# Reading mutations in a minibinder against an alpha/beta hydrolase

The target is an alpha/beta hydrolase from Bacilli, possibly one domain of a larger protein. Its binding site is built almost entirely from loops, which offer nonpolar side chains, polar groups and exposed backbone.

Target sequence: MKRHVLFIHSAGPQGLHQGSSSLFAYLQSALGPDHDLRKPELPNPENPEYELWKIKLEQELQMLKGDVILIGHSLGGSVLLKYLSEEGCNLEISGFFSIAAPYWGINEDWQRDDFILSENFSTKLPLIPKMYLYHSRHENIVPFAHLEHYIQKLPESNIRVIEGDSHLFQNGLPEFVKDIKNFTSTSSG

Starting binder, 66 residues: MPDLAALIAAVEGDPDEPPEEPVLVRDDDGRLFAITWTREGPYADYTIYDLSSDSRRRYPLRVLII

Modelled complex:
Amino acid sequence: MKRHVLFIHSAGPQGLHQGSSSLFAYLQSALGPDHDLRKPELPNPENPEYELWKIKLEQELQMLKGDVILIGHSLGGSVLLKYLSEEGCNLEISGFFSIAAPYWGINEDWQRDDFILSENFSTKLPLIPKMYLYHSRHENIVPFAHLEHYIQKLPESNIRVIEGDSHLFQNGLPEFVKDIKNFTSTSSG
Amino acid sequence: MPDLAALIAAVEGDPDEPPEEPVLVRDDDGRLFAITWTREGPYADYTIYDLSSDSRRRYPLRVLII
Repeated sequence: MKRHVLFIHSAGPQGLHQGSSSLFAYLQSALGPDHDLRKPELPNPENPEYELWKIKLEQELQMLKGDVILIGHSLGGSVLLKYLSEEGCNLEISGFFSIAAPYWGINEDWQRDDFILSENFSTKLPLIPKMYLYHSRHENIVPFAHLEHYIQKLPESNIRVIEGDSHLFQNGLPEFVKDIKNFTSTSSG
Repeated sequence: MPDLAALIAAVEGDPDEPPEEPVLVRDDDGRLFAITWTREGPYADYTIYDLSSDSRRRYPLRVLII
């Protein structure tokens, strides 16, 4: 039985070498045939609206059965957390991997009401046995302070601080692949 | 009527590092454009210049890049 892996991409253009495209290709090449890896095309990625992304996410989740692994890159991480905290999920979420996610509302530069998480969002999440948060220490697109805010809200998550400045991880993210493979290799079945 | 989303999707490079010189892109009709951008918070503010037009039209486009 293949494991369902749903990857929610970043905002912005998603063409060759843009947005999440390189990171997804890296993950796709690294995962074996036991994974059903999908990256749905979210609407209007250059100017996203949470309500439209929510509708697309609901449609994608309705097509799945059993367990799912959820991956969010940048905005995709924020959207997944908001969705899960507000709508819940009928699937069992075996793992959640968030890569460079913005914490909306952190300051005046990061004010999008439709992406802001409620103060108590962490208490509203469904059961997620394994949560991983990845962030480059020196990136300039989503400053590291955003991870620090997530750590305060999600203290039981596995924190992966990446040395360097990459936001897009166009050359890959080996710790992420190791974590997914170690996670899935211990779960036979 | 240029497809601005398609033009910026054709630009290769890290949006975090705006180039010092405009990136040249040619659309499917053979029209030549010069594209520049700057960063402001989570946004890239593109300016797309139509080099094939005598009027040298420019098109601003704000894009969320995270």

Every structure and binding effect described here comes from computation rather than measurement. Each round mutates the best design so far, called the parent, and only a variant that improves on it is carried forward.

## Round 1: I66L

The binder's C-terminal I66 rests against target P102, W104, W110, I141 and V142, and its backbone hydrogen-bonds to S74 and L75. What does leucine do here?

The mutation is predicted to be neutral. L66 adds a backbone hydrogen bond to target A11 but loses I141 and V142, changes that may offset each other.

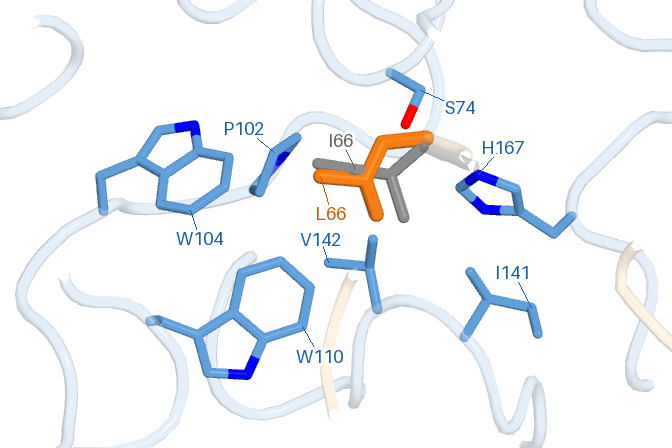
I66L, with the old side chain gray, the new one orange, and target residues including W104, W110 and V142 blue. In every panel, a dashed line is a polar contact in that particular model; the text counts only contacts that most of the models share.

## Round 2: L64V

On binder strand 4, L64 touches target A11, P48 and W104 and forms backbone hydrogen bonds with G12 and E46. How does valine compare?

It is expected to reduce affinity. No reliable bound arrangement emerges, perhaps because valine is too short to fill leucine's place.

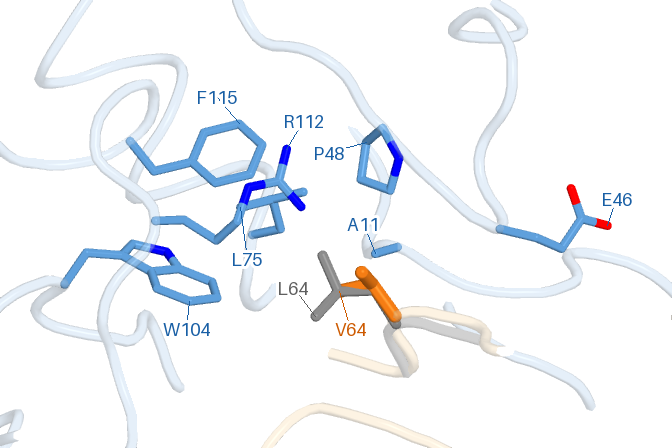
L64V beside target A11, P48 and W104.

## Round 3: I66H

What happens when histidine replaces binder I66 among target P102, W104, W110, I141 and V142?

The change is predicted to be deleterious, and the binder cannot be placed with confidence. A polar ring probably suits this largely nonpolar pocket poorly.

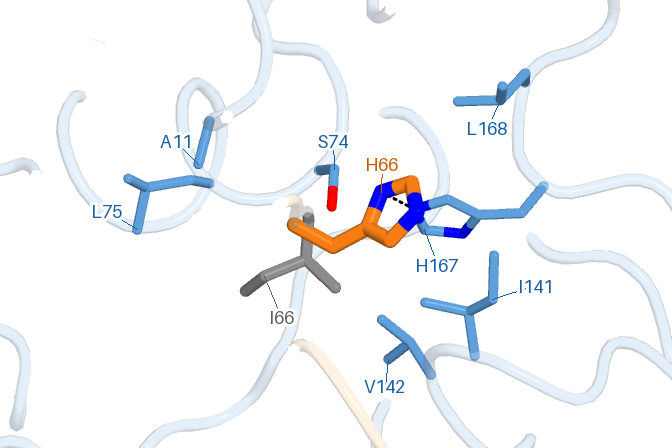
I66H near target S74, I141, V142 and H167.

## Round 4: P42R and I66V

Binder loop residue P42 lies against target W104 and W110, which also line the pocket around binder I66. What follows from arginine at 42 and valine at 66?

The pair is expected to enhance affinity greatly, and this variant becomes the parent. R42 contacts target D109 and W110 and hydrogen-bonds to the D109 backbone. V66 gives up I141 but adds a backbone bond to target A11, while binder E12 now meets target L16. A positive charge near aspartate and a compact terminus may both help, though neither mutation can be credited alone.

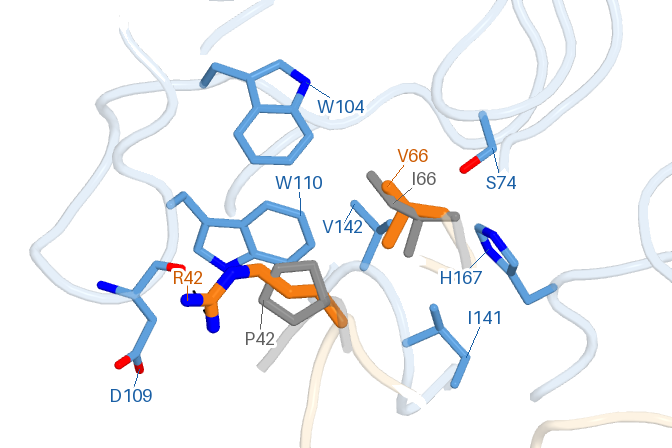
P42R and I66V with target W104, D109, W110 and V142.

## Round 5: L64I

Binder L64 spans target A11, P48 and W104. How does its isomer, isoleucine, fare?

The swap is predicted to be deleterious. I64 retains the backbone bonds and target P48 but loses A11 and W104, suggesting that branching next to the backbone gives the wrong shape.

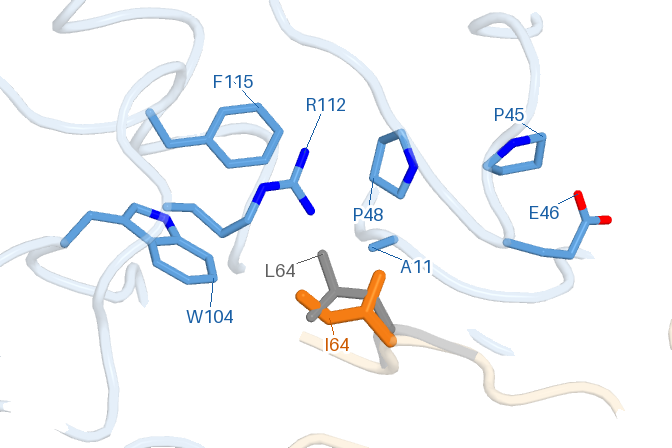
L64I amid target A11, P48 and W104.

## Round 6: A5I and I65R

A5 in binder helix 1 touches target E46, while binder loop residue I65 only grazes target A11, I141 and H167. What comes of isoleucine at 5 and arginine at 65?

Together they are expected to reduce affinity. I5 still meets E46 and R65 reaches target P13, but binder D16 loses target I141. That loss may contribute, although the two mutations' effects cannot be separated.

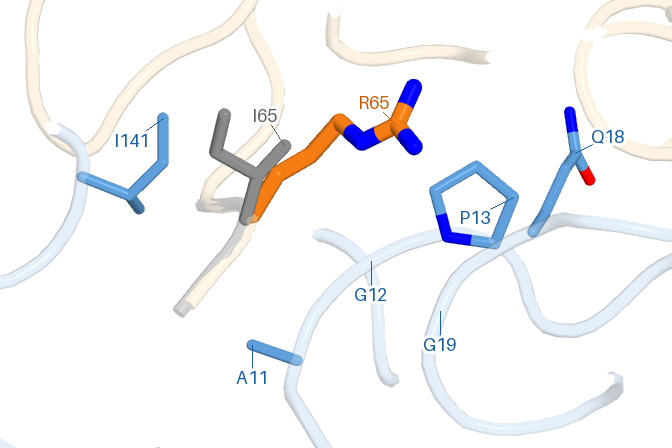
I65R near target A11, P13 and I141.

## Round 7: I8W and V66Y

Binder helix residue I8 leans on target P13, with a backbone hydrogen bond to Q18, and binder V66 occupies the tryptophan-lined pocket. What if they become tryptophan and tyrosine, respectively?

This combination is predicted to be strongly deleterious, with no dependable model of the complex. Crowding in the pocket is plausible, but W8 could also be responsible.

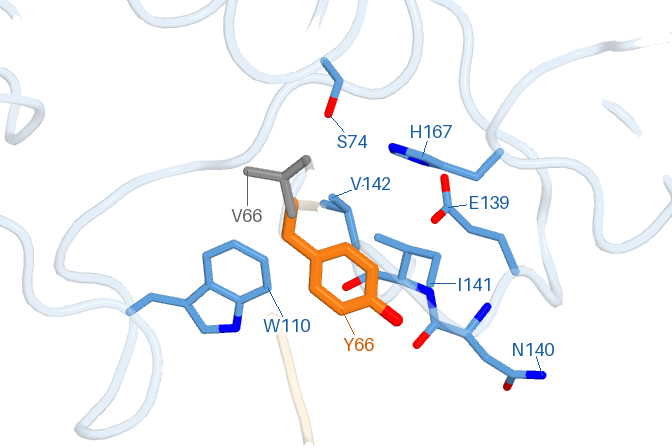
V66Y laid onto the parent's pose, beside target S74, W110 and H167.

## Round 8: L64M

How does flexible methionine compare with binder L64 against target A11, P48 and W104?

Affinity is expected to stay about the same, so leucine remains. M64 preserves those contacts and the backbone bonds, although binder R42 no longer rests against target D109. Methionine seems able to mimic leucine's reach.

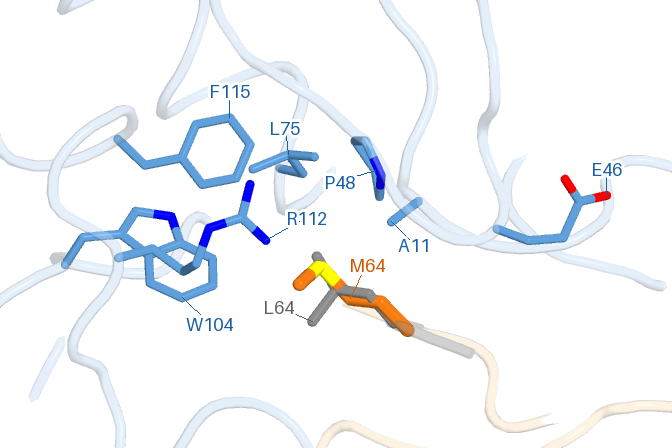
L64M with target A11, P48 and W104.

## Round 9: E12F and V63K

Binder loop residue E12 touches target L16, and V63 on binder strand 4 touches target E46. What do phenylalanine at 12 and lysine at 63 bring?

They are expected to reduce affinity sharply. Lysine might seem a natural partner for E46, but the binder's placement is uncertain, leaving no contacts to explain the result.

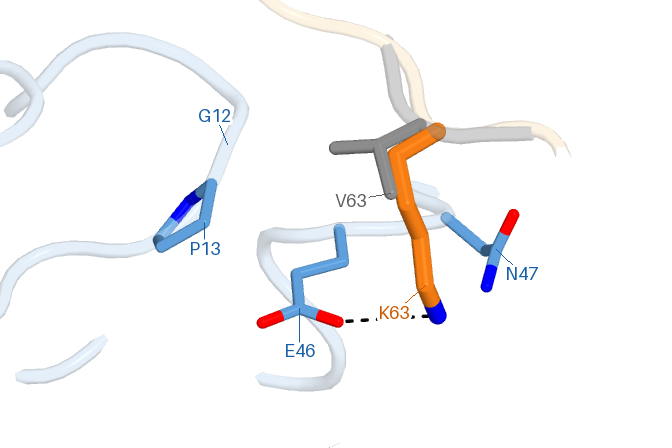
V63K near target P13, E46 and N47.

## Round 10: I8M

Binder I8 sits against target P13 and hydrogen-bonds through its backbone to Q18. What is methionine's effect?

It is predicted to be deleterious. Both interactions persist, so the contacts do not explain the difference.

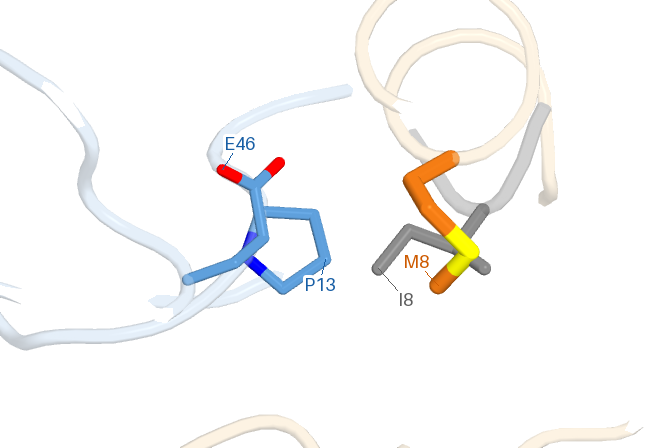
I8M beside target P13 and E46.

## Round 11: R39L and V66W

R39 on binder strand 2 hydrogen-bonds to the target's N140 backbone and touches I141, while binder V66 contacts target P102, W104, W110 and V142. How do leucine at 39 and tryptophan at 66 fare?

The pair is predicted to be strongly deleterious and yields no trustworthy pose. Leucine's side chain cannot hydrogen-bond, and tryptophan may overfill the pocket; either could matter.

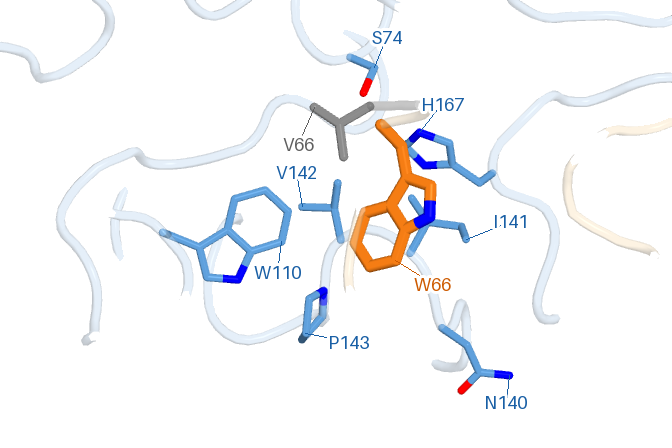
V66W laid onto the parent's pose, among target W110, I141, V142 and H167.

## Round 12: I8T and L64Q

Binder I8 covers target P13, and binder L64 meets target A11, P48 and W104. What happens with threonine at 8 and glutamine at 64?

A large reduction in affinity is expected, and the binding geometry is unresolved. Both mutations bring polar groups to nonpolar surfaces, a likely cost that cannot be assigned to just one.

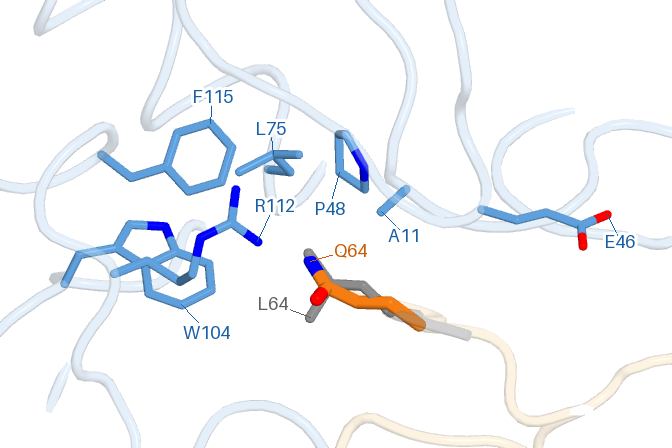
L64Q near target A11, P48 and W104.

## Round 13: A9T

In binder helix 1, A9 only brushes target P13, G15 and Q18. Does threonine make a difference?

The mutation is predicted to be beneficial and joins the parent. T9 makes only light contact, now also with target E46, while the backbone of binder G13 gains a hydrogen bond to target Q18. The benefit may be indirect, through the loop following the helix.

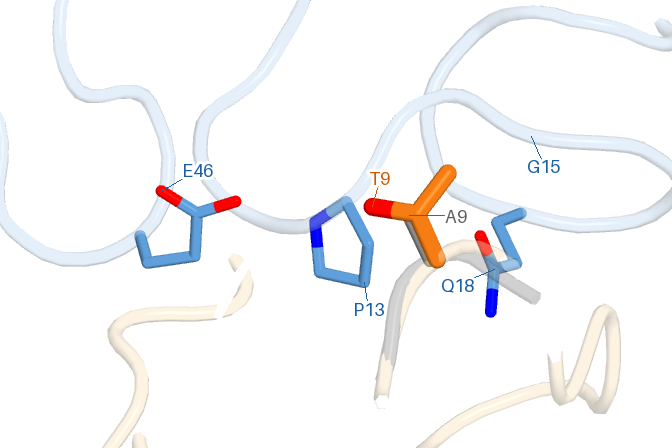
A9T with target P13, G15, Q18 and E46.

## Round 14: V63Y

Binder V63 lies against target E46. What does the larger, aromatic tyrosine do?

It is expected to reduce affinity substantially. Y63 keeps E46 and adds target P13, but binder V66 loses target P102. The ring may shift the C-terminus within its pocket.

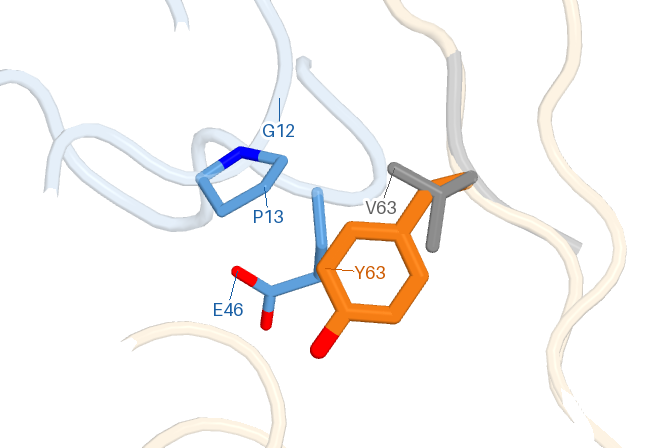
V63Y beside target G12, P13 and E46.

## Round 15: L64I

With T9 in the parent, binder L64 still contacts target A11, P48 and W104. How does isoleucine behave in this background?

Again it is predicted to be deleterious. The backbone bonds and P48 contact survive while A11 and W104 are lost, supporting the inference that shape matters here.

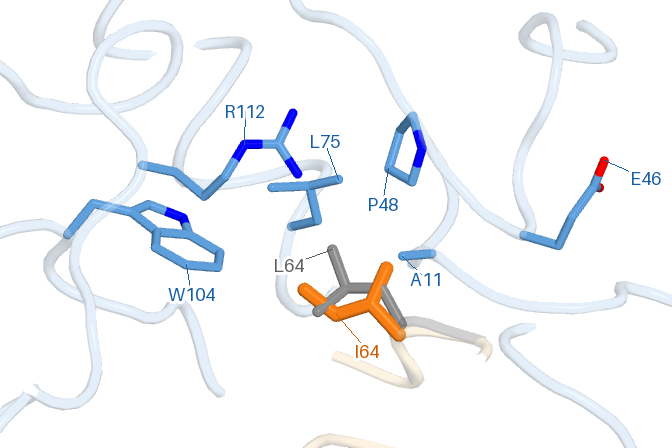
L64I with target A11, E46, P48 and W104.

## Round 16: D16S

Binder loop residue D16 touches target I141. What results from a smaller, uncharged serine?

The mutation is expected to enhance affinity and is carried forward. S16 keeps I141, binder P15 meets target P13, and binder R39 gains packing and a further hydrogen bond with target N140. Removing the charge may let these neighbors settle more favorably.

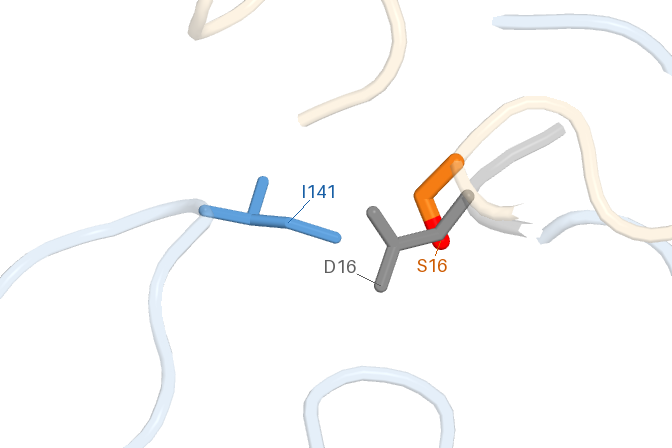
D16S beside target I141.

## Round 17: I8Y and G13Y

Binder I8 touches target P13, and both it and binder loop residue G13 hydrogen-bond through their backbones to target Q18. What if both become tyrosine?

The double mutation is predicted to be deleterious. Those interactions remain, Y8 touches and hydrogen-bonds to target E46, and binder T9 gains a backbone bond to Q18. The added contacts leave the outcome unexplained.

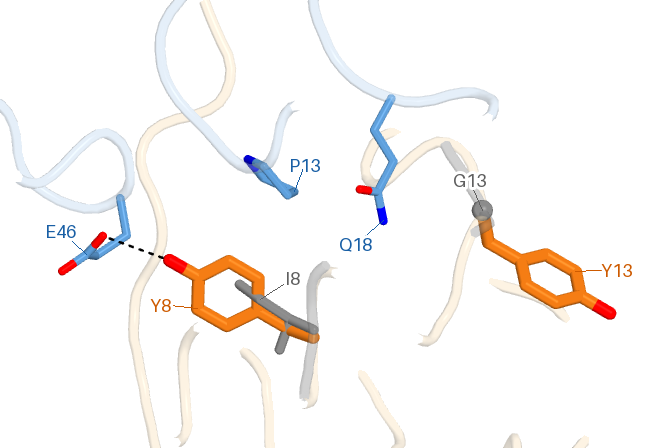
I8Y and G13Y near target P13, Q18 and E46.

## Round 18: Y49V

Y49 on binder strand 3 has no persistent contact with the target. Does valine change anything?

The substitution is predicted to be neutral, so the parent stands. V49 also lacks a lasting target contact, which probably accounts for the result.

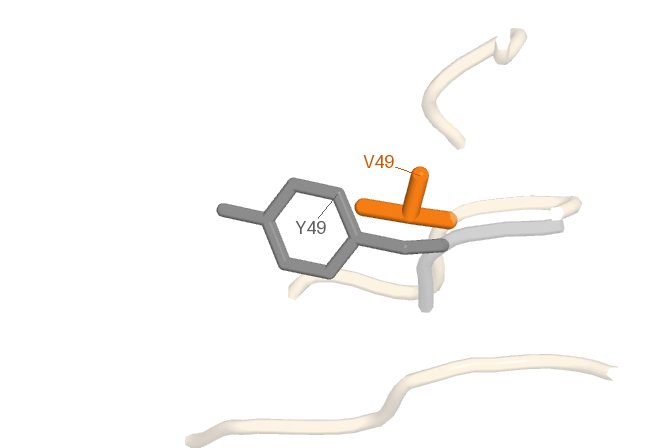
Y49V, with no target residue close enough to be drawn.

## What this target wants from a binder

The best design comes from round 16 and carries A9T, D16S, P42R and I66V. Together, these mutations are expected to enhance affinity greatly over the start, and the interface is modelled with confidence.

Final sequence: MPDLAALITAVEGDPSEPPEEPVLVRDDDGRLFAITWTREGRYADYTIYDLSSDSRRRYPLRVLIV

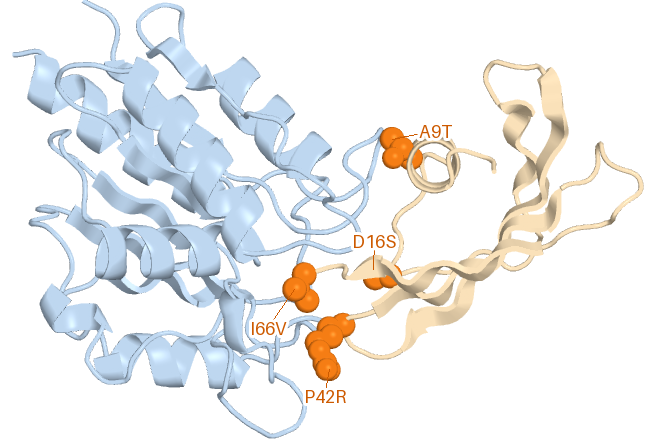
The final complex, with the target pale blue, the binder pale orange, and the side chains from A9T, D16S, P42R and I66V as orange spheres.

The predictions favor a binder whose C-terminal segment hydrogen-bonds through its backbone to target A11, G12, E46, S74 and L75. Binder position 64 suits leucine or methionine, which reach target A11, P48 and W104. Position 66 suits a modest aliphatic side chain, and valine at 63 and isoleucine at 8 fare best among the residues tried.

Around this core, the favored design places R42 by target D109 and W110, R39 by target N140, a small uncharged serine at 16 and threonine at 9. The support for R42 and V66 applies only to the pair.

The predictions argue against valine or isoleucine at binder position 64, histidine at 66, tyrosine at 63 and methionine at 8. Large aromatics at 8 or 66, and polar replacements at 8, 63 or 64, also look unfavorable, though that evidence comes from paired mutations. Extra contacts alone do not guarantee better predicted affinity.